A protein surface built largely from β-strands, with aromatic and aliphatic side chains lying among charged ones, poses a chemical problem: a binder must cover the greasy groups without leaving buried charges unpaired. The target here, an FxLYD domain-containing protein from Haladaptatus, presents such a site to an 83-residue minibinder. All structures and binding effects described here are computed, and none has been measured.

Target sequence: MNETAGDPRTANEMVAAEALAQQDANESASPLSSLELGNHQFVVKKGYKGPTVQGTASNTGNGLLTFAEVRVRVYDDTGAQIGRYLDTTGDLTAGATWRFEVILLASAKEIAKYDIALVGIPD

Starting binder sequence: ETTYSGALISAQLIPYGDDLIVIISLLPNRRFRKYTFRVPKSNVRLDSNGVLYVKADGKTYELIVVSRENNYYRAPRLRIIDN

A model of the two together, with the target as the first chain:
Amino acid sequence: MNETAGDPRTANEMVAAEALAQQDANESASPLSSLELGNHQFVVKKGYKGPTVQGTASNTGNGLLTFAEVRVRVYDDTGAQIGRYLDTTGDLTAGATWRFEVILLASAKEIAKYDIALVGIPD
Amino acid sequence: ETTYSGALISAQLIPYGDDLIVIISLLPNRRFRKYTFRVPKSNVRLDSNGVLYVKADGKTYELIVVSRENNYYRAPRLRIIDN
Repeated sequence: MNETAGDPRTANEMVAAEALAQQDANESASPLSSLELGNHQFVVKKGYKGPTVQGTASNTGNGLLTFAEVRVRVYDDTGAQIGRYLDTTGDLTAGATWRFEVILLASAKEIAKYDIALVGIPD
Repeated sequence: ETTYSGALISAQLIPYGDDLIVIISLLPNRRFRKYTFRVPKSNVRLDSNGVLYVKADGKTYELIVVSRENNYYRAPRLRIIDN
């Protein structure tokens, strides 16, 4: 595999860099007791959005959350995971509620269920 | 031109006909920003070095991609170039 001009990295080095960046993301954002998941549901929208998971997340703490991320895993009717998707926001002030909308690229016909989780970064 | 480094940068690409919806999110200096564009697919390219290019609204957004999950790309650097 040939490197292109100005980038000495091989494909294996790119995969290793990818794994390290994923680890850093996990260390930067984490589940927080002050970030509470409200109601959420699967909704198929018109236009580019298609199948979505919509809901609310609230900052019930006393401080600013500079970053919040909702993560959704989707499964088919055999229980196989067929995708992982997310939505993000920032500057979620104390007492504020975020209305999130996670856009799913899997076919609505294939989606049987989903899991959902929240992570955030305090100020 | 503007460059952000270490700013928790991501891009989400959503197919829509002959277009892509591109959502770029970043947290420079702890101040969150999100850009949403609808562009022709030809305005978006991932090169062999892992650089994602998005031409939108008279600018080029260059992301150095370090990870990809489905349609979601994470980058430690974003460079914005006025065209």

Mutations are always in the binder. Each variant is made from the best design so far and compared with it, and its mutations are dropped unless it takes that place.

What does Ile21Tyr + Arg30His + Ile64Glu do to the starting design?

Prediction: The modelled interface deteriorates. Originally, binder Ile21 rests against target Tyr48, binder Arg30 forms a salt bridge with target Asp123, and binder Ile64 only grazes the target. Histidine is shorter than arginine and mostly neutral, so the bridge may be lost, but the variant cannot be placed reliably enough to tell.

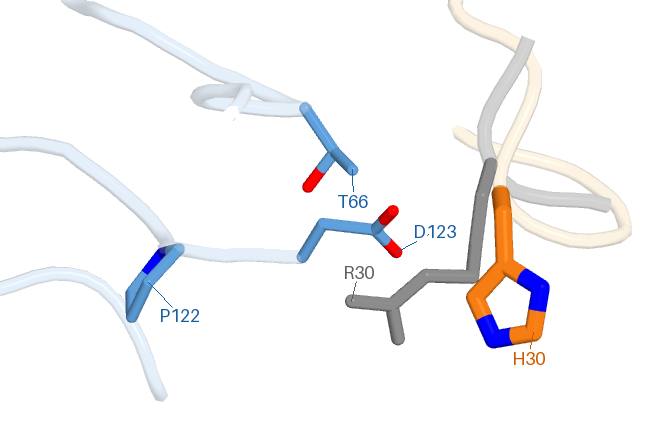
Arg30His near target Thr66 and Asp123, with the old side chain gray, the new one orange and target residues blue. Only one of the repeated predictions is pictured each time, with dashes for its possible hydrogen bonds; some don't hold up in repeat predictions, and the text doesn't count them.

How does Tyr16Leu + Glu69Trp fare?

Prediction: This variant is predicted to bind more weakly. It gives up a ring lying against target Gly47 and Tyr48, and an acid paired with target Arg84. Either loss could matter, though the new binding geometry is uncertain.

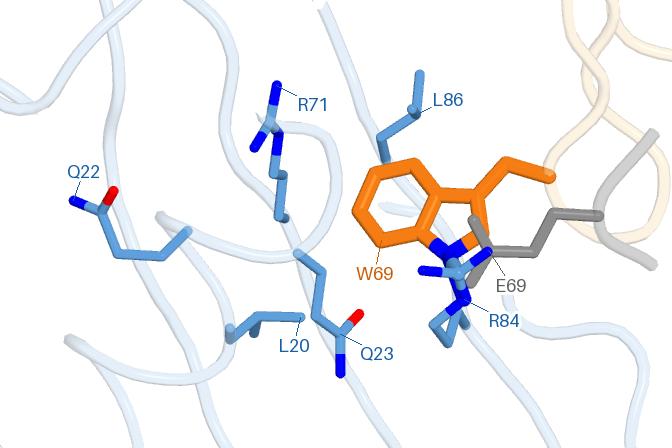
Glu69Trp with target Arg71, Arg84 and Leu86.

What follows from Ser5Glu + Leu8Tyr + Pro28Ala + Arg38His?

Prediction: Predicted affinity is higher, and all four mutations are carried forward. Binder Leu8 touched target Phe67. In a shifted pose, tyrosine keeps that contact, reaches target Ala29 and Ile121, and hydrogen-bonds to target Glu69. A ring tipped with a hydroxyl suits an aromatic patch beside an acid. The other positions make no lasting contact, so binder Tyr8 is a plausible contributor, although it is not tested alone.

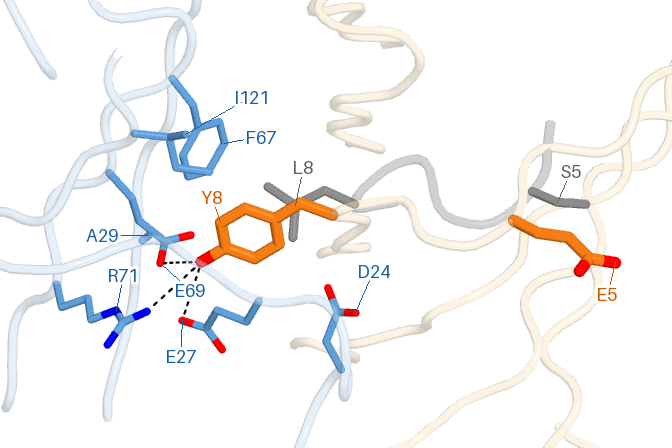
Leu8Tyr and Ser5Glu with target Ala29, Phe67, Glu69 and Ile121.

What is the effect of Tyr16Val + Ile21Asp + Arg30Asp?

Prediction: Predicted affinity is much lower. Binder positions 16 and 21 both leave target Tyr48 for the neighbouring Lys49, with which binder Asp21 forms a salt bridge. Binder Asp30 finds no stable partner. The new ion pair apparently cannot make up for what is lost, including the nonpolar cover on the target's ring.

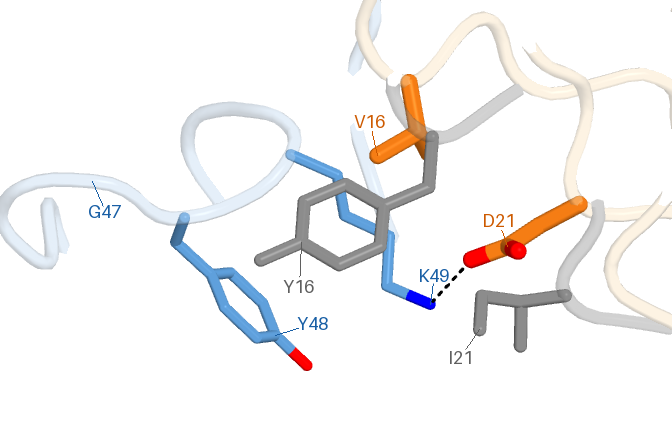
Tyr16Val and Ile21Asp beside target Gly47, Tyr48 and Lys49.

How does Tyr16Val + Ser25His + Tyr72Val compare?

Prediction: The modelled interface deteriorates. Binder Val16 reaches target Tyr48 but no longer Gly47. Binder His25 keeps serine's hydrogen bond to target Thr88, and binder Val72 still meets target Leu86. As the pose moves, binder Lys34 loses its bond to the backbone of target Thr88. The three mutations' effects cannot be separated here.

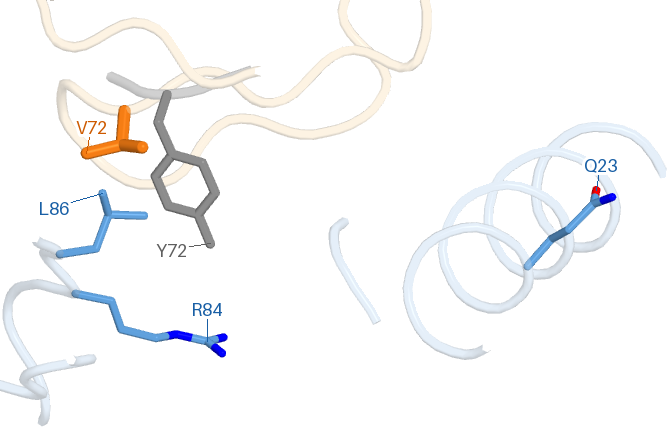
Tyr72Val with target Gln23, Arg84 and Leu86.

What happens with Ala11Val + Asp47Glu + Arg74Tyr?

Prediction: The variant is predicted to bind more tightly and becomes the best design so far. Binder Arg74 paired with target Glu69 but also sat near target Arg71 and Arg84. The neutral tyrosine merely brushes target Leu86. Relief of charge repulsion may outweigh the lost salt bridge, though the other two mutations, which lack persistent contacts, could act indirectly.

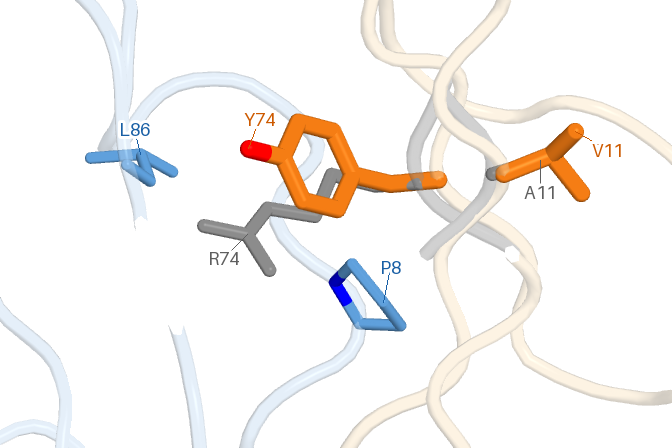
Arg74Tyr and Ala11Val with target Pro8 and Leu86, the old binder superimposed on the new pose.

Where does Pro15Leu + Leu27Met + Lys34Arg lead?

Prediction: The modelled interface deteriorates sharply. Beforehand, binder Pro15 contacts target Leu105, binder Leu27 contacts target Phe67, and binder Lys34 engages target Asp87 and the Thr88 backbone. Arginine keeps the charge but alters its reach, and replacing proline loosens the backbone. No dependable pose emerges, so the cause remains open.

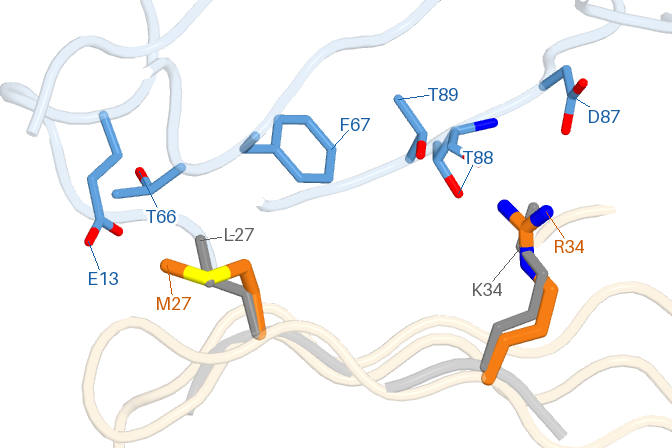
Leu27Met and Lys34Arg, overlaid on the earlier pose, with target Phe67, Asp87 and Thr88.

What does Tyr72Val do alone?

Prediction: Predicted affinity is higher, and the valine stays. It retains contact with target Leu86 while giving up tyrosine's hydrogen bond to that residue's backbone and its contact with target Tyr85. The binder resettles, bringing its Gln12 against target Leu86 and giving its Ser25 and Lys34 further contacts with target Thr88. A small, strand-favoring side chain may let the surrounding surface fit better. The earlier loss with this mutation probably reflects its companions or the different background.

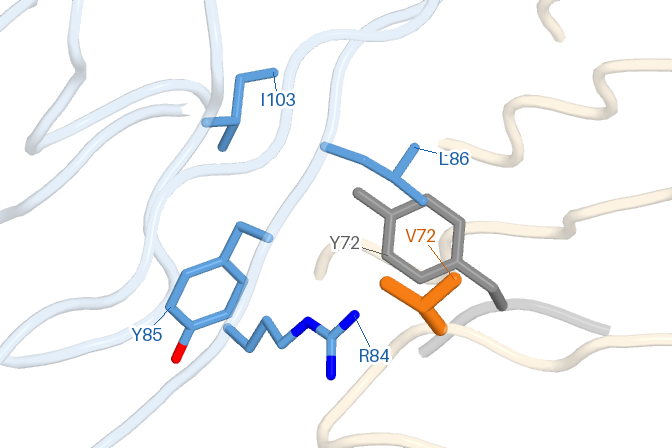
Tyr72Val among target Arg84, Tyr85, Leu86 and Ile103.

How does the design respond to Gln12Tyr + Tyr16Trp?

Prediction: It is predicted to bind far more weakly. Both mutations enlarge side chains already in contact, binder Gln12 with target Leu86 and binder Tyr16 with target Gly47 and Tyr48. Crowding is possible, but there is no trustworthy structure to confirm it.

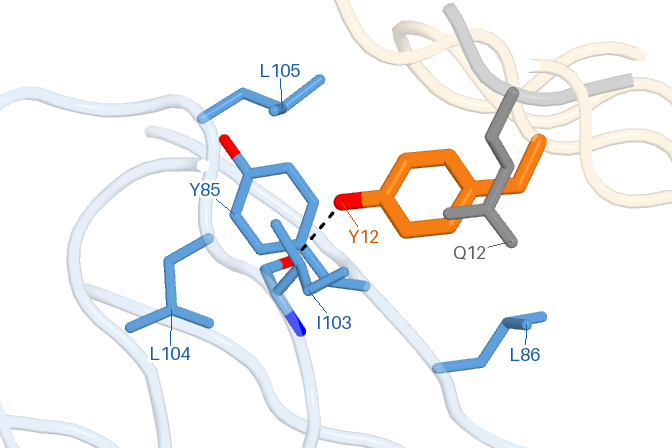
Gln12Tyr near target Tyr85, Leu86, Ile103 and Leu105.

What comes of Tyr16Ser + Arg30Lys?

Prediction: Predicted affinity is far lower. Serine loses hold of target Gly47 and Tyr48, and binder Ile14 and Ile21 also come away from that tyrosine. Binder position 30 stays positive and makes only glancing contact before and after. The breakup of the nonpolar cluster therefore seems the likelier cause.

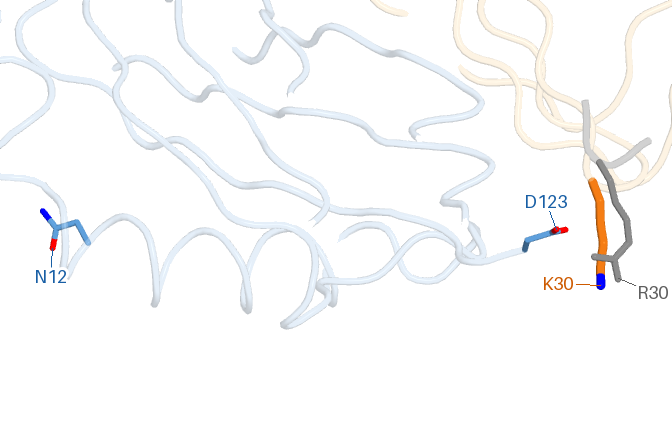
Arg30Lys with target Asn12 and Asp123.

What does Tyr8Trp + Leu27Ala change?

Prediction: The modelled interface deteriorates greatly. Both new residues still touch target Phe67, but tryptophan lies against target Glu69 without the hydrogen bond that tyrosine made. Alanine offers less nonpolar surface than leucine, and binder Lys34 loses a hydrogen bond to target Thr88. Any of these could contribute.

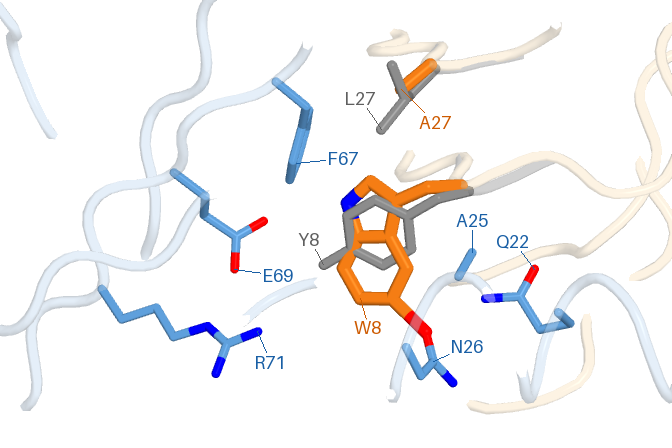
Tyr8Trp and Leu27Ala with target Ala25, Phe67 and Glu69, the old binder superimposed on the new pose.

And what of Tyr8Trp + Ala28Lys?

Prediction: This variant, too, is predicted to bind much more weakly. Binder Trp8 meets target Ala25, Phe67 and Thr88 but loses target Glu69, while binder Lys28 has no regular partner. Binder Gln12 also slips off target Leu86. Since both tryptophan variants lack the hydrogen bond to target Glu69, tyrosine's hydroxyl and size probably fit better than a larger ring.

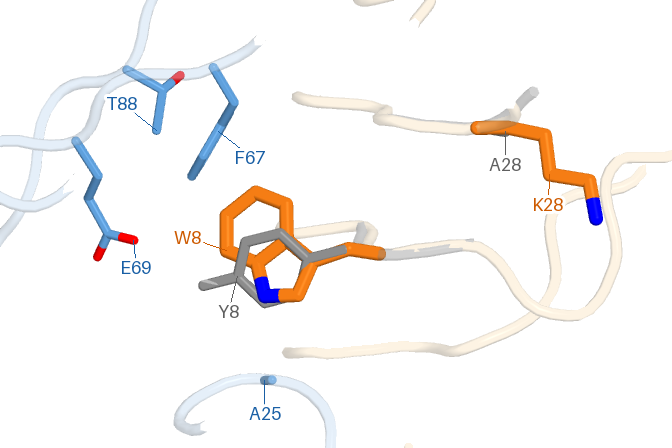
Tyr8Trp and Ala28Lys with target Phe67, Glu69 and Thr88, the old binder superimposed on the new pose.

How does Tyr16Leu fare by itself?

Prediction: Predicted affinity is much lower. Leucine still touches target Tyr48 but misses Gly47, and binder Ile14 loses its own contact with target Tyr48. This single mutation shows that hydrophobicity alone is insufficient in the model. Tyrosine's flat ring probably both covers the target loop and supports the packing next to it.

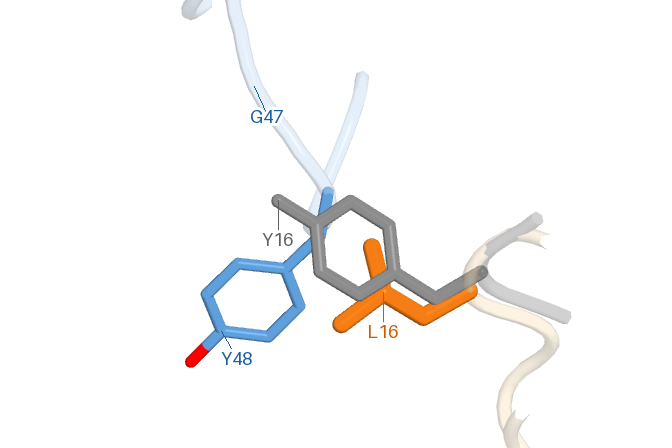
Tyr16Leu beside target Gly47 and Tyr48.

What results from Ile64Val + Asn71Leu?

Prediction: The modelled interface improves, and both mutations are kept. Binder position 71 contacts target Leu105 before and after, but now offers a hydrocarbon in place of a polar amide, plausibly a better match. Binder Asn70 trades its hydrogen bond to the backbone of target Arg84 for one to target Tyr85. Binder position 64 has no consistent contact, although an indirect effect is possible.

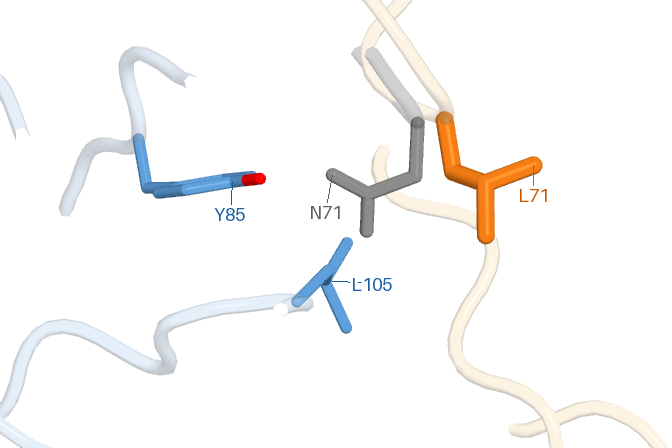
Asn71Leu with target Tyr85 and Leu105.

What is the outcome of Tyr16Asp + Thr36Glu?

Prediction: The variant is predicted to bind far more weakly. Binder Asp16 touches target Tyr48 but not Gly47, and binder position 36 makes no sustained contact in either form. A small carboxylate, costly to remove from water, is probably a poor substitute for the ring.

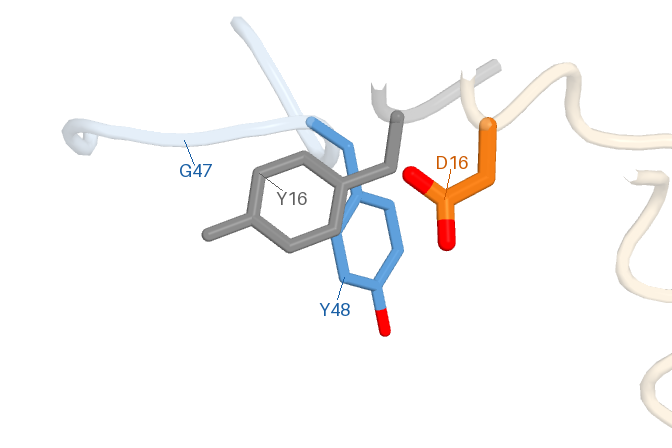
Tyr16Asp beside target Gly47 and Tyr48.

How does Glu5Pro + Arg30Leu + Pro76Ala compare?

Prediction: Predicted affinity is lower. In the best design so far, binder Arg30 holds target Asp123 through a salt bridge and a backbone hydrogen bond. Leucine can supply neither and only skims target Thr66. That loss is a reasonable explanation, though the two proline changes may also alter binder loops that have no firm target contact.

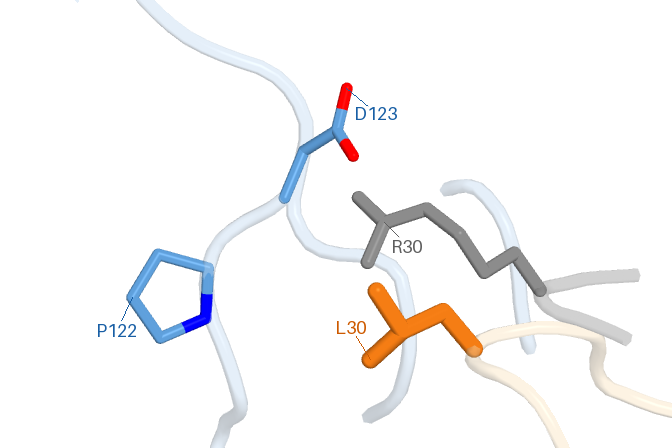
Arg30Leu near target Pro122 and Asp123.

What happens with Ser10Gln + Tyr74Gln + Ala75Met + Pro76Lys?

Prediction: The modelled interface deteriorates markedly. Binder Tyr74 by now rests on target Leu86, whereas glutamine contacts target Ala25 instead. Binder Gln10 makes only marginal contact, and the other two positions make none that lasts. Elsewhere, contacts with target Glu69, Tyr85 and Thr88 are lost. Taking the ring off the target leucine may contribute, but no single mutation can be blamed.

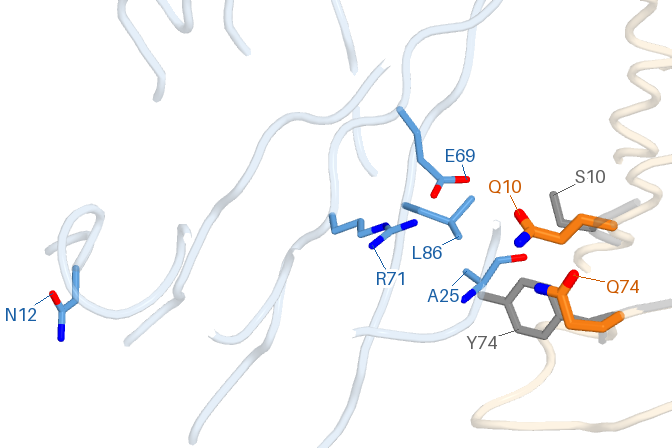
Ser10Gln and Tyr74Gln with target Ala25, Glu69 and Leu86.

What does Thr36Glu + Asn70Ser do?

Prediction: The design is predicted to bind more weakly. Binder Glu36 gains a hydrogen bond to target Tyr48. However, binder Asn70 bonded to target Tyr85 and the backbone of target Ile82, and the shorter serine simply leans on that tyrosine. The amide's bonds may be worth more than the new one.

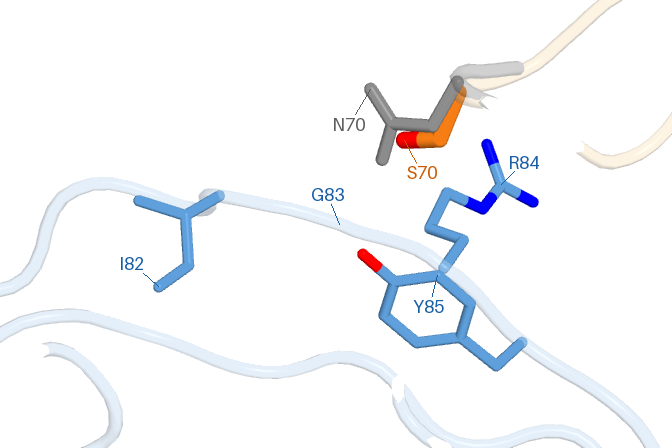
Asn70Ser with target Ile82, Arg84 and Tyr85, the old binder superimposed on the new pose.

What is the effect of Ala7Ile + Lys34Ala + Val66Ile?

Prediction: Predicted affinity is far lower. Alanine removes the amine through which binder Lys34 pairs with target Asp87 and hydrogen-bonds to target Thr88. Binder Ala7 and Val66 had no settled contacts, so suspicion falls on the lost lysine, but the variant's placement is too uncertain to check this.

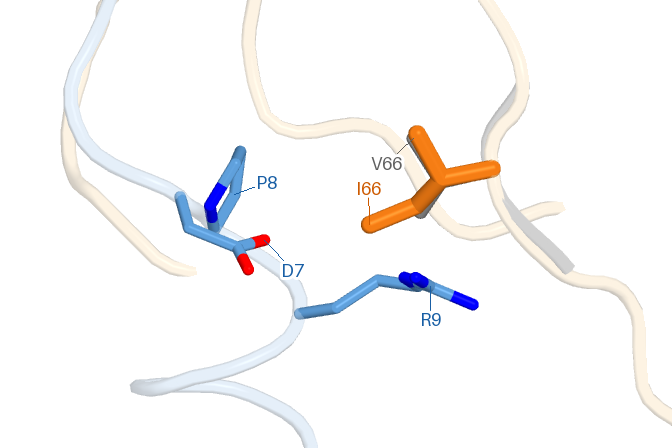
Val66Ile, overlaid on the earlier pose, with target Asp7, Pro8 and Arg9.

The best design overall is the one completed by Ile64Val + Asn71Leu, and it is predicted to bind far more tightly than the start, with a confidently modelled interface. It carries Ser5Glu + Leu8Tyr + Ala11Val + Pro28Ala + Arg38His + Asp47Glu + Ile64Val + Asn71Leu + Tyr72Val + Arg74Tyr.

Final binder sequence: ETTYEGAYISVQLIPYGDDLIVIISLLANRRFRKYTFHVPKSNVRLESNGVLYVKADGKTYELVVVSRENLVYYAPRLRIIDN

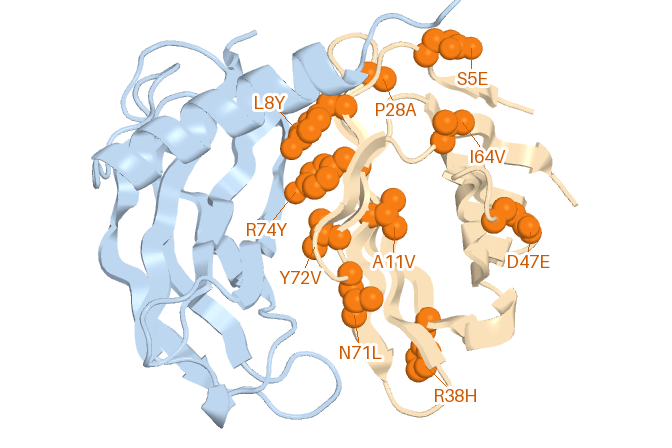
The whole final complex, with the target pale blue, the binder pale orange and side chains that differ from the start as orange spheres.

The predictions favor a binder that covers this target's nonpolar patches with side chains of suitable shape. Target Tyr48 calls for tyrosine at binder position 16, supported by Ile14 and Ile21. Target Phe67 is covered by binder Leu27, Phe32 and Tyr8, which also hydrogen-bonds to target Glu69. Around target Leu86 and Leu105, the favored binder residues are uncharged: Gln12, an aliphatic Leu71, a compact Val72 and an aromatic Tyr74.

Polar partners complete the modelled interface. Binder Lys34, Arg30 and Glu69 pair with target Asp87, Asp123 and Arg84, respectively. Binder Ser25 and Lys34 hydrogen-bond to target Thr88, and binder Asn70 to target Ile82 and Tyr85.

The predictions argue against replacing binder Tyr16, enlarging position 8 to tryptophan, keeping a bulky tyrosine at 72, placing positive charge at 74 near the target's arginines, or stripping the bonding groups from 30, 34, 69 and 70. Only the preferences at binder positions 16 and 72 rest on single mutations; the others are inferred from combined mutations and modelled contacts.